Interviewer: The target is the CcgAII protein from Enterobacterales, and the site is a surface of helices and loops, approached by a nanobody. Numbering runs sequentially along each chain, without an antibody scheme.

The target sequence is: MCEYHDYEIINKYRNIFSELSKTEQSRCGCVYEMYQRNLSTAIDGYLSELTQEDKRKVIQLARAEFDYISPEEITEAIRQNQEDGYCSHGLDPNCCPLGCGDI

The starting nanobody is: QVQLVETGGGSVQAGDSLTLSCAASERVLSKLNIGWYRQVPGKEREPVAALSSTGSFRNYADSVEGRFTISRDNAKNTMYLRMSSLKPEDTAVYYCAAYYPDPRRPRKYYWGQGTQVTVSS

The predicted pose of the binder on its target:
């Protein structure tokens, strides 16, 4: 395994994900859960182009620095929020800026 | 359980600055997403500012953008809201909030008791 290759891959995707993060922050207001979901979905698009070995490393970066969650984790989080009385956006229904507290 | 206590509220004139503080009872603030909310009597509590545990997400309501700054000091286990260029419409009870970023955990919000900010024209 080439250590220089690993360094190059991680830096490339750190730069890409940093720009994605800036874009998603401009779109989500103060709603962190929408940011996390939208950014993670955008990251998934880049993960599909990687070999299994590189994908594993890039996922580790995404989780550590960009709050990445998988599609399966998103689905589970939505299910758990409903059980706990939170809206599908993961917020207290009374404080959800999308109006979920009227349900 | 994390308990949050706000301080720093008060009465000021339009154009003044004010900094709110929120101390956590547990030394876990670096692991939490944090935010500030405000509520005018008779209206819904609204988000003002949010900062994720990693720092990857930092955002503000449009009405306060460029005037307010959220921050945290992990050594003091305290979060802050620095408010400048205050306007009468910023008058509200301000609440600090925190929750764990892990989506596999319940999104339980820990709330402070609130601190009044009053801005006179």
């Amino acid at each position: 395994m080439c250590e220089y290759h690993d360094y190059e891959i991680i830096n490339k995707y750190r730069n890409i994900f940093s720009e994605l993060s800036k874009t998603e922050q401009s779109r989500c207001g103060c709603v962190y859960e929408m940011y996390q979901r939208n950014l993670s979905t955008a990251i998934d698009g880049y993960l599909s182009e990687l070999t299994q070995e590189d994908k594993r490393k890039v996922i580790q970066l995404a989780r550590a620095e960009f709050d990445y969650i998988s599609p399966e984790e998103i689905t589970e989080a939505i299910r758990q929020n409903q059980e706990d009385g939170y809206c599908s956006h993961g917020l207290d229904p009374n404080c959800c800026p999308l109006g979920c507290g009227d349900i | 359980q994390v308990q949050l206590v706000e301080t720093g509220g008060g009465s000021v004139q339009a154009g003044d600055s004010l900094t709110l503080s929120c101390a956590a009872s547990e030394r876990v603030l670096s692991k939490l997403n944090i935010g500030w909310y405000r509520q005018v009597p008779g209206k819904e509590r609204e988000p003002v500012a949010a900062l994720s545990s990693t720092g990857s997400f930092r955002n503000y309501a449009d009405s306060v953008e460029g005037r307010f700054t959220i921050s945290r000091d992990n050594a003091k286990n305290t979060m802050y809201l620095r408010m400048s260029s205050l306007k009468p419409e910023d008058t509200a009870v301000y609440y600090c909030a925190a929750y764990y970023p892990d989506p596999r955990r319940p999104r339980k919000y820990y709330w402070g008791q609130g601190t009044q900010v009053t801005v006179s024209s």

How are the mutants judged?

Designer: Each is compared with the parent, the best design so far. All structures and outcomes here are computed predictions, and none is a measurement.

Interviewer: What does Ser53→Tyr do in the binder's CDR2?

Designer: Ser53 has no stable contact with the target. With tyrosine, predicted binding is greatly improved, and this mutant becomes the parent. The ring rests against target Asp67, and the pose shifts, with binder Ser52 gaining a hydrogen bond to that aspartate. Filling unused space probably outweighs the loss of two backbone hydrogen bonds from binder Ser56.

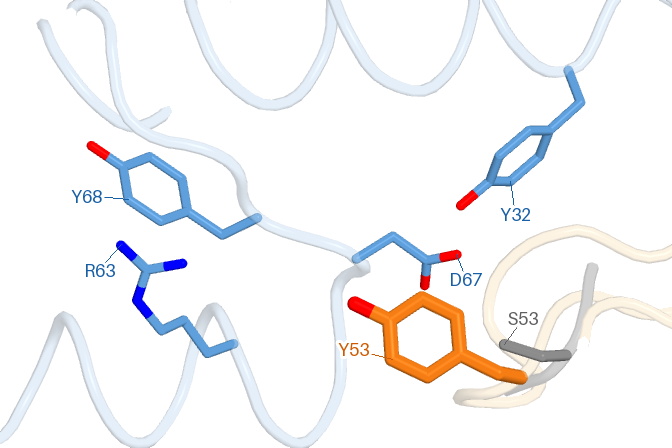
Ser53→Tyr near target Arg63 and Asp67, with the old side chain gray, the new one orange and target residues blue. These views use one predicted model apiece and draw its polar contacts as dashes; the discussion ignores those that don't recur across predictions.

Interviewer: What about Ser52→Lys + Tyr99→Arg + Arg104→Tyr?

Designer: Ser52 touches target Tyr32 and bonds to Asp67. In CDR3, Tyr99 meets target Ile103, and Arg104 lies along target Glu73, Glu76 and Ala77. The mutant is a far poorer predicted binder. It has no reliable modelled placement, so no single change can be blamed.

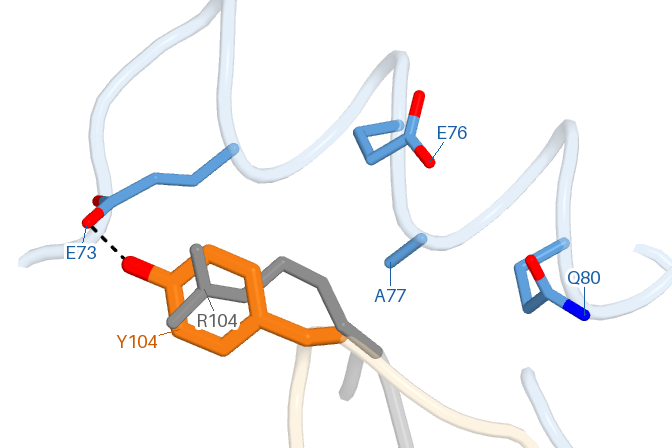
Arg104→Tyr beside target Glu73, Glu76, Ala77 and Gln80.

Interviewer: And Ser52→Asp alone?

Designer: This replaces the same serine beside target Tyr32 and Asp67. Predicted binding is sharply reduced, again without a dependable pose. A carboxylate would plausibly repel the aspartate that the hydroxyl bonds to.

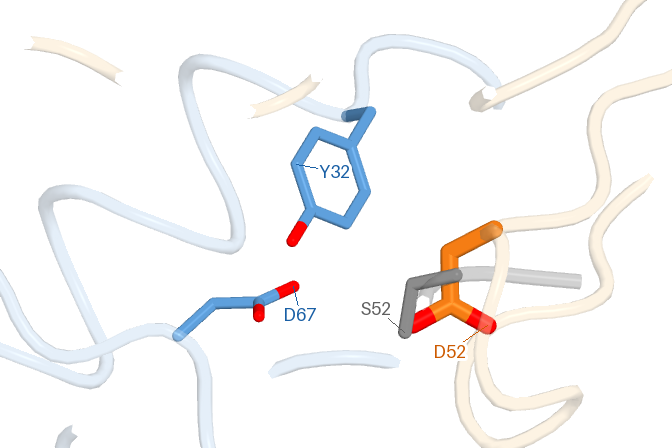
Ser52→Asp with target Tyr32 and Asp67.

Interviewer: How does Ser56→Arg fare?

Designer: In CDR2, Ser56 hydrogen-bonds to target Tyr35 and Asp67. The mutant underperforms in silico. Arginine forms a salt bridge and a backbone bond with target Glu65 and touches Phe66, but the pose shifts, and binder Ser52 and Thr54 each lose a hydrogen bond. Reseating the loop may cost more than the charge pair returns.

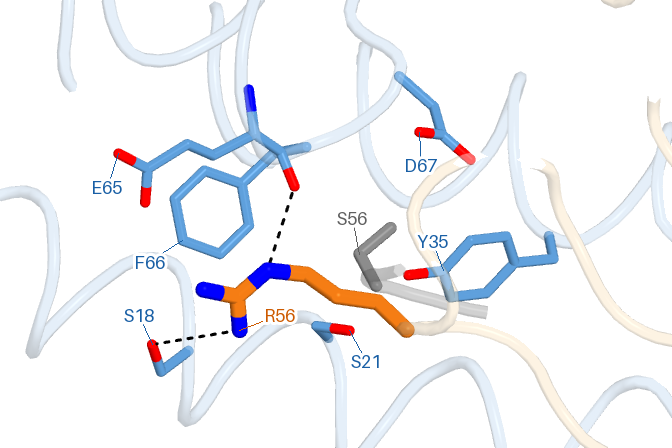
Ser56→Arg among target Tyr35, Glu65, Phe66 and Asp67.

Interviewer: And Ser56→Asn?

Designer: The same bonds to target Tyr35 and Asp67 are at stake, and the modelled interaction gets much weaker. Asparagine bonds only to the backbone of target Glu65. The pose shifts with the same neighboring losses, apparently with less compensation than arginine offers.

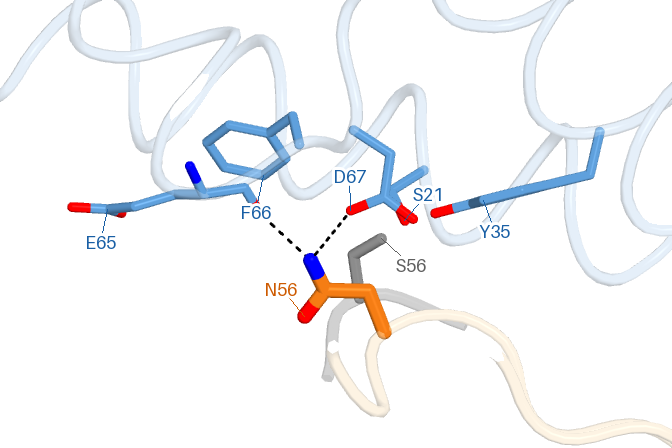
Ser56→Asn near target Tyr35, Glu65 and Asp67.

Interviewer: What happens with Phe57→Trp?

Designer: Phe57, also in CDR2, sits among target Gln25, Cys30, Tyr32 and Tyr35. The change is predicted to be beneficial and is carried forward. Tryptophan keeps those contacts, reaches target Gly29 and hydrogen-bonds to its backbone. The indole likely suits this patch because it combines a broader face with an NH donor that phenylalanine lacks.

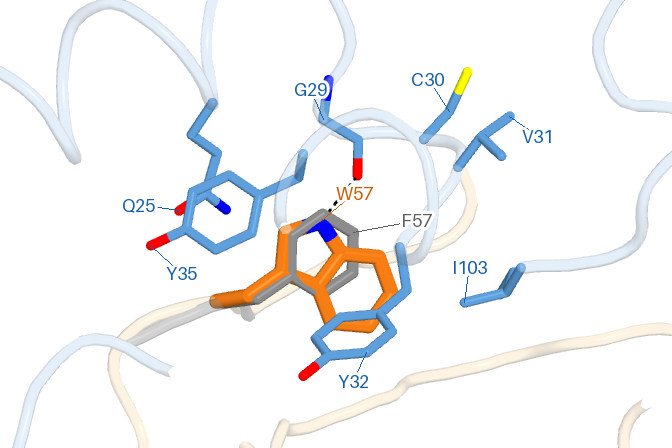
Phe57→Trp among target Gln25, Gly29, Cys30, Tyr32 and Tyr35.

Interviewer: What of its neighbor, Arg58→Thr?

Designer: Arg58 bonds to target Gln25 through its own backbone. Predicted binding is essentially unchanged, so the parent stays. Threonine preserves that bond and adds another to Gln25 from its side chain, which suggests the backbone does the useful work here.

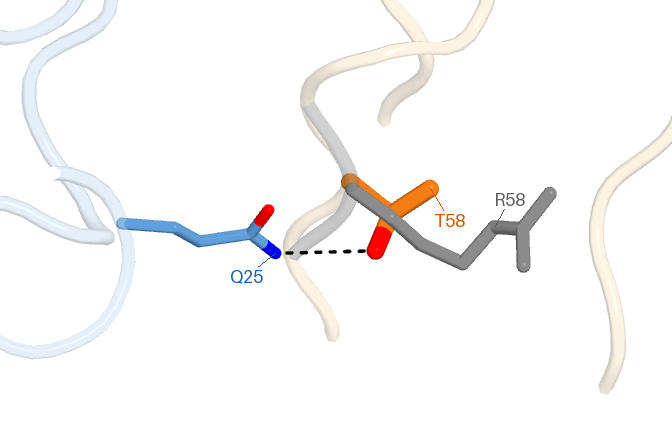
Arg58→Thr beside target Gln25.

Interviewer: How about Tyr99→Lys + Pro106→Ala + Arg107→Gln in CDR3?

Designer: In this parent, Tyr99 grazes target Tyr32 and Glu33, and Pro106 leans on target Tyr86. Arg107 makes a salt bridge with target Glu33 and bonds to the Ile103 backbone. The combination is predicted to be strongly deleterious. In a shifted pose, Lys99 takes over the salt bridge, Ala106 has no lasting contact, and Gln107 touches target Gln80. The lysine may not replace all that is lost, though the individual effects cannot be separated.

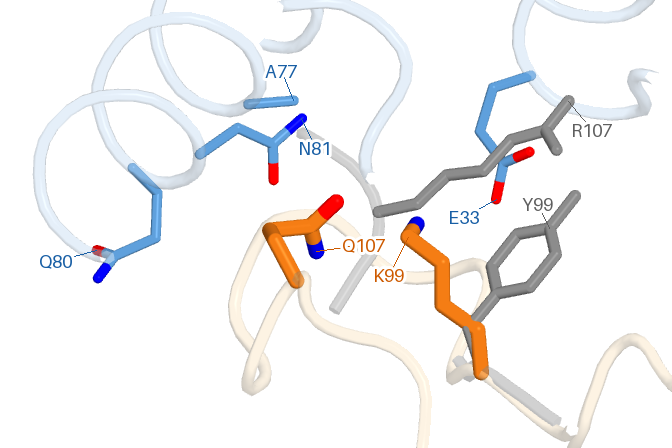
Arg107→Gln and Tyr99→Lys near target Glu33 and Gln80, with the parent overlaid on the mutant's pose.

Interviewer: And Ser56→Gly + Trp57→Phe + Tyr99→Arg?

Designer: Ser56 bonds to target Ser21, Tyr35 and Asp67, Trp57 bonds to target Gly29, and Tyr99 skims target Tyr32 and Glu33. This mutant underperforms badly in silico. Arg99 pairs with target Glu33 and bonds to Asn81, but those serine and tryptophan bonds vanish, the pose shifts, and binder Tyr53 leaves target Asp67. The CDR2 losses seem to outweigh the CDR3 gains.

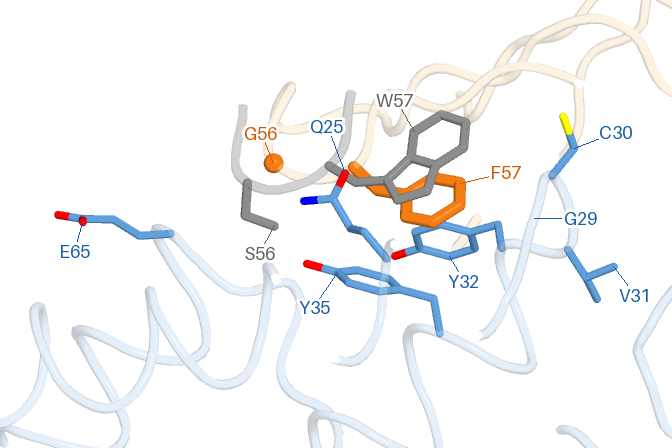
Trp57→Phe and Ser56→Gly with target Gln25, Gly29, Tyr32 and Tyr35.

Interviewer: What does Asn59→Tyr do?

Designer: Asn59 in CDR2 only brushes target Gly29 and Cys30. The change is predicted to be neutral and is not kept. Tyrosine settles against Cys30 while binder Trp57 loses its packing with Gly29, perhaps an even trade.

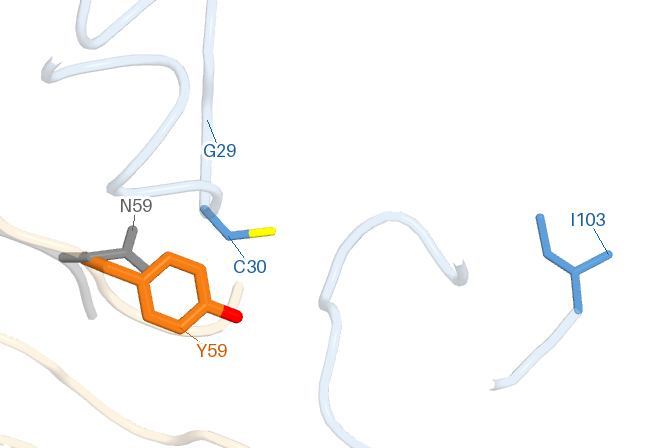
Asn59→Tyr near target Gly29, Cys30 and Ile103.

Interviewer: And Asn59→His?

Designer: Starting from the same light contact with target Gly29 and Cys30, predicted binding is about the same, and asparagine stays. Histidine lies against both, while binder Arg104 loses contact with target Gln80. Extra packing at this position seems to earn little.

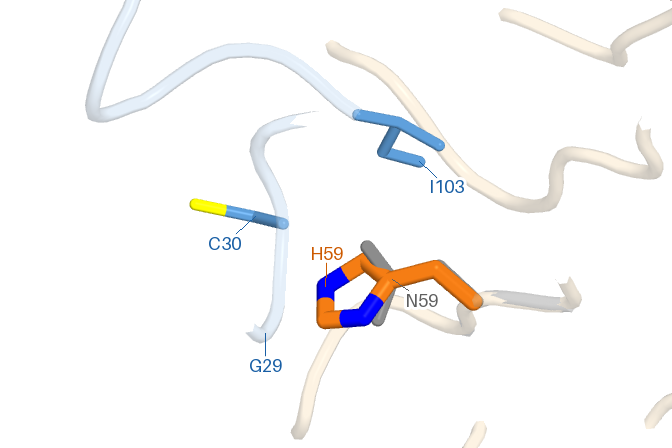
Asn59→His beside target Gly29 and Cys30.

Interviewer: What comes of Thr54→Ser + Ser56→His + Tyr99→Arg?

Designer: Thr54 touches target Ala64 and bonds to Asp67 and the Glu65 backbone. Ser56 bonds to target Ser21, Tyr35 and Asp67, and Tyr99 hardly reaches target Tyr32 and Glu33. The mutant is a better predicted binder, and all three changes pass into the parent.

Ser54 keeps the bond to target Asp67. His56 fits against target Ser21 and Phe66 and bonds to the Glu65 backbone, while Arg99 contacts target Ile103. Binder Ser52 loses its hydrogen bond, but Tyr53 gains bonds to the backbones of target Arg63 and Asp67. CDR2 may fit more closely without the pose shift seen with other replacements of Ser56, but no change can be credited alone.

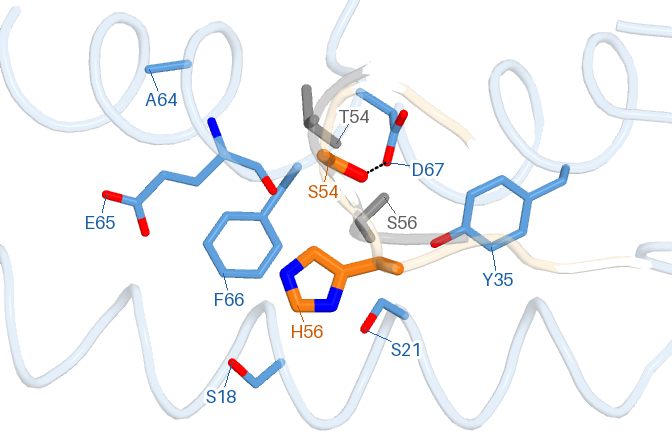
Ser56→His and Thr54→Ser among target Ser21, Glu65, Phe66 and Asp67.

Interviewer: What does Trp57→Phe do by itself in this parent?

Designer: Trp57 now bonds to the backbone of target Gly29 and contacts Val31, Tyr32, Tyr35 and Gly101. The modelled interaction gets far weaker. Phenylalanine still reaches both tyrosines but cannot make that bond. The pose shifts, and binder Tyr53, Ser54 and His56 each lose a contact, suggesting that the indole positions the whole loop.

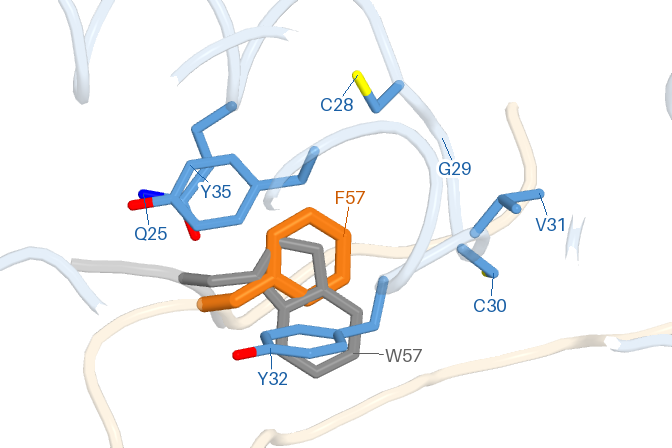
Trp57→Phe with target Gly29, Val31, Tyr32 and Tyr35.

Interviewer: How does Ser54→His compare?

Designer: Ser54 touches target Glu65 and bonds to Asp67. Predicted binding is greatly reduced. Histidine bonds to target Tyr32 and Asp67, but the nanobody adopts a different pose. The ring is probably too bulky for a spot that accepts serine or threonine.

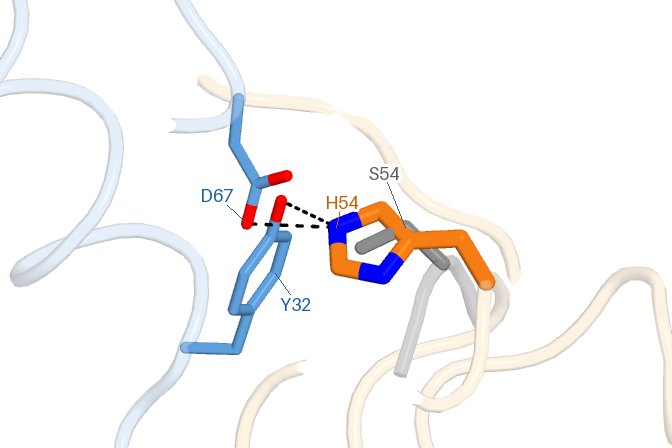
Ser54→His near target Tyr32 and Asp67, with the parent overlaid on the mutant's pose.

Interviewer: And Ser52→Ile?

Designer: Here Ser52 simply rests against target Tyr32. The mutant is a much poorer predicted binder, with no trustworthy pose to inspect. Since the lysine and aspartate mutants behave similarly, lack of room is a reasonable inference.

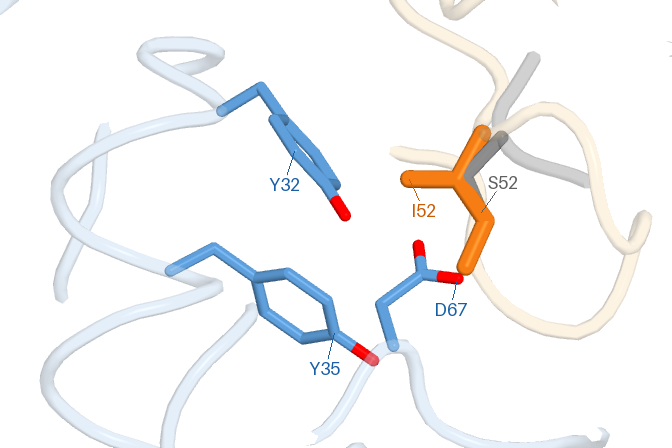
Ser52→Ile beside target Tyr32, Tyr35 and Asp67.

Interviewer: What about Tyr109→Phe in CDR3?

Designer: Tyr109 hydrogen-bonds to target Asp102 and lies against Ile103. The change is predicted to be deleterious. Phenylalanine holds no stable contact, and binder Pro103 and Arg105 lose contacts too, although Arg99 gains a salt bridge with target Glu33. The hydroxyl likely tethers this end of the loop.

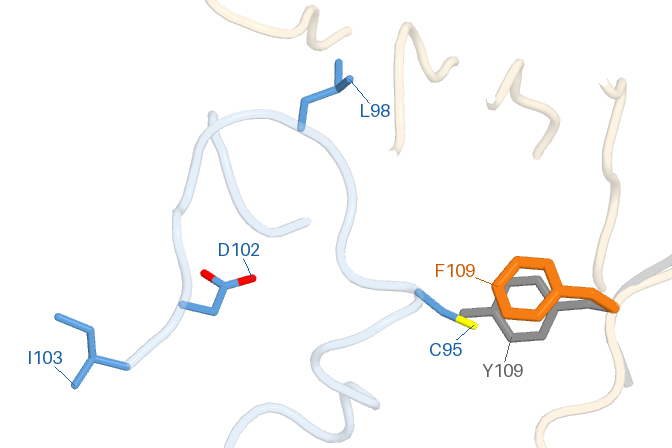
Tyr109→Phe near target Asp102 and Ile103.

Interviewer: Which design comes out best overall?

Designer: The one carrying Ser53→Tyr + Thr54→Ser + Ser56→His + Phe57→Trp + Tyr99→Arg. It far outperforms the starting nanobody in silico, and its interface is modelled with confidence.

Its sequence is: QVQLVETGGGSVQAGDSLTLSCAASERVLSKLNIGWYRQVPGKEREPVAALSYSGHWRNYADSVEGRFTISRDNAKNTMYLRMSSLKPEDTAVYYCAARYPDPRRPRKYYWGQGTQVTVSS

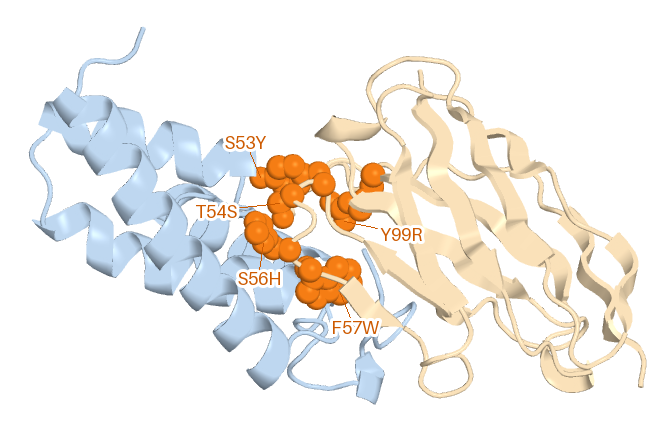
The whole final complex, with the target pale blue, the binder pale orange and side chains that differ from the start as orange spheres.

Interviewer: So what does this target want from a binder?

Designer: The predictions favor two aromatic anchors in CDR2: Tyr53 against target Asp67, and Trp57 against target Tyr32 and Tyr35, with a bond to the Gly29 backbone. They favor serine at binder position 52 and a small hydroxyl side chain at 54. Binder His56 and Arg99 are supported only together with Ser54, while positions 58 and 59 tolerate the changes tried without gain.

In CDR3, they favor Tyr109 with its hydroxyl toward target Asp102. The modelled loop also sets arginines against acidic residues: binder Arg104 with target Glu73, Arg105 with target Glu83 and Asp84, and Arg107 with target Glu33, though none of these pairs is tested alone.

The predictions argue against bulk or charge at binder position 52, a ring at 54, arginine or asparagine alone at 56, and phenylalanine at 57 or 109. A new hydrogen bond or salt bridge is no assurance of better predicted binding when it displaces the contacts around it.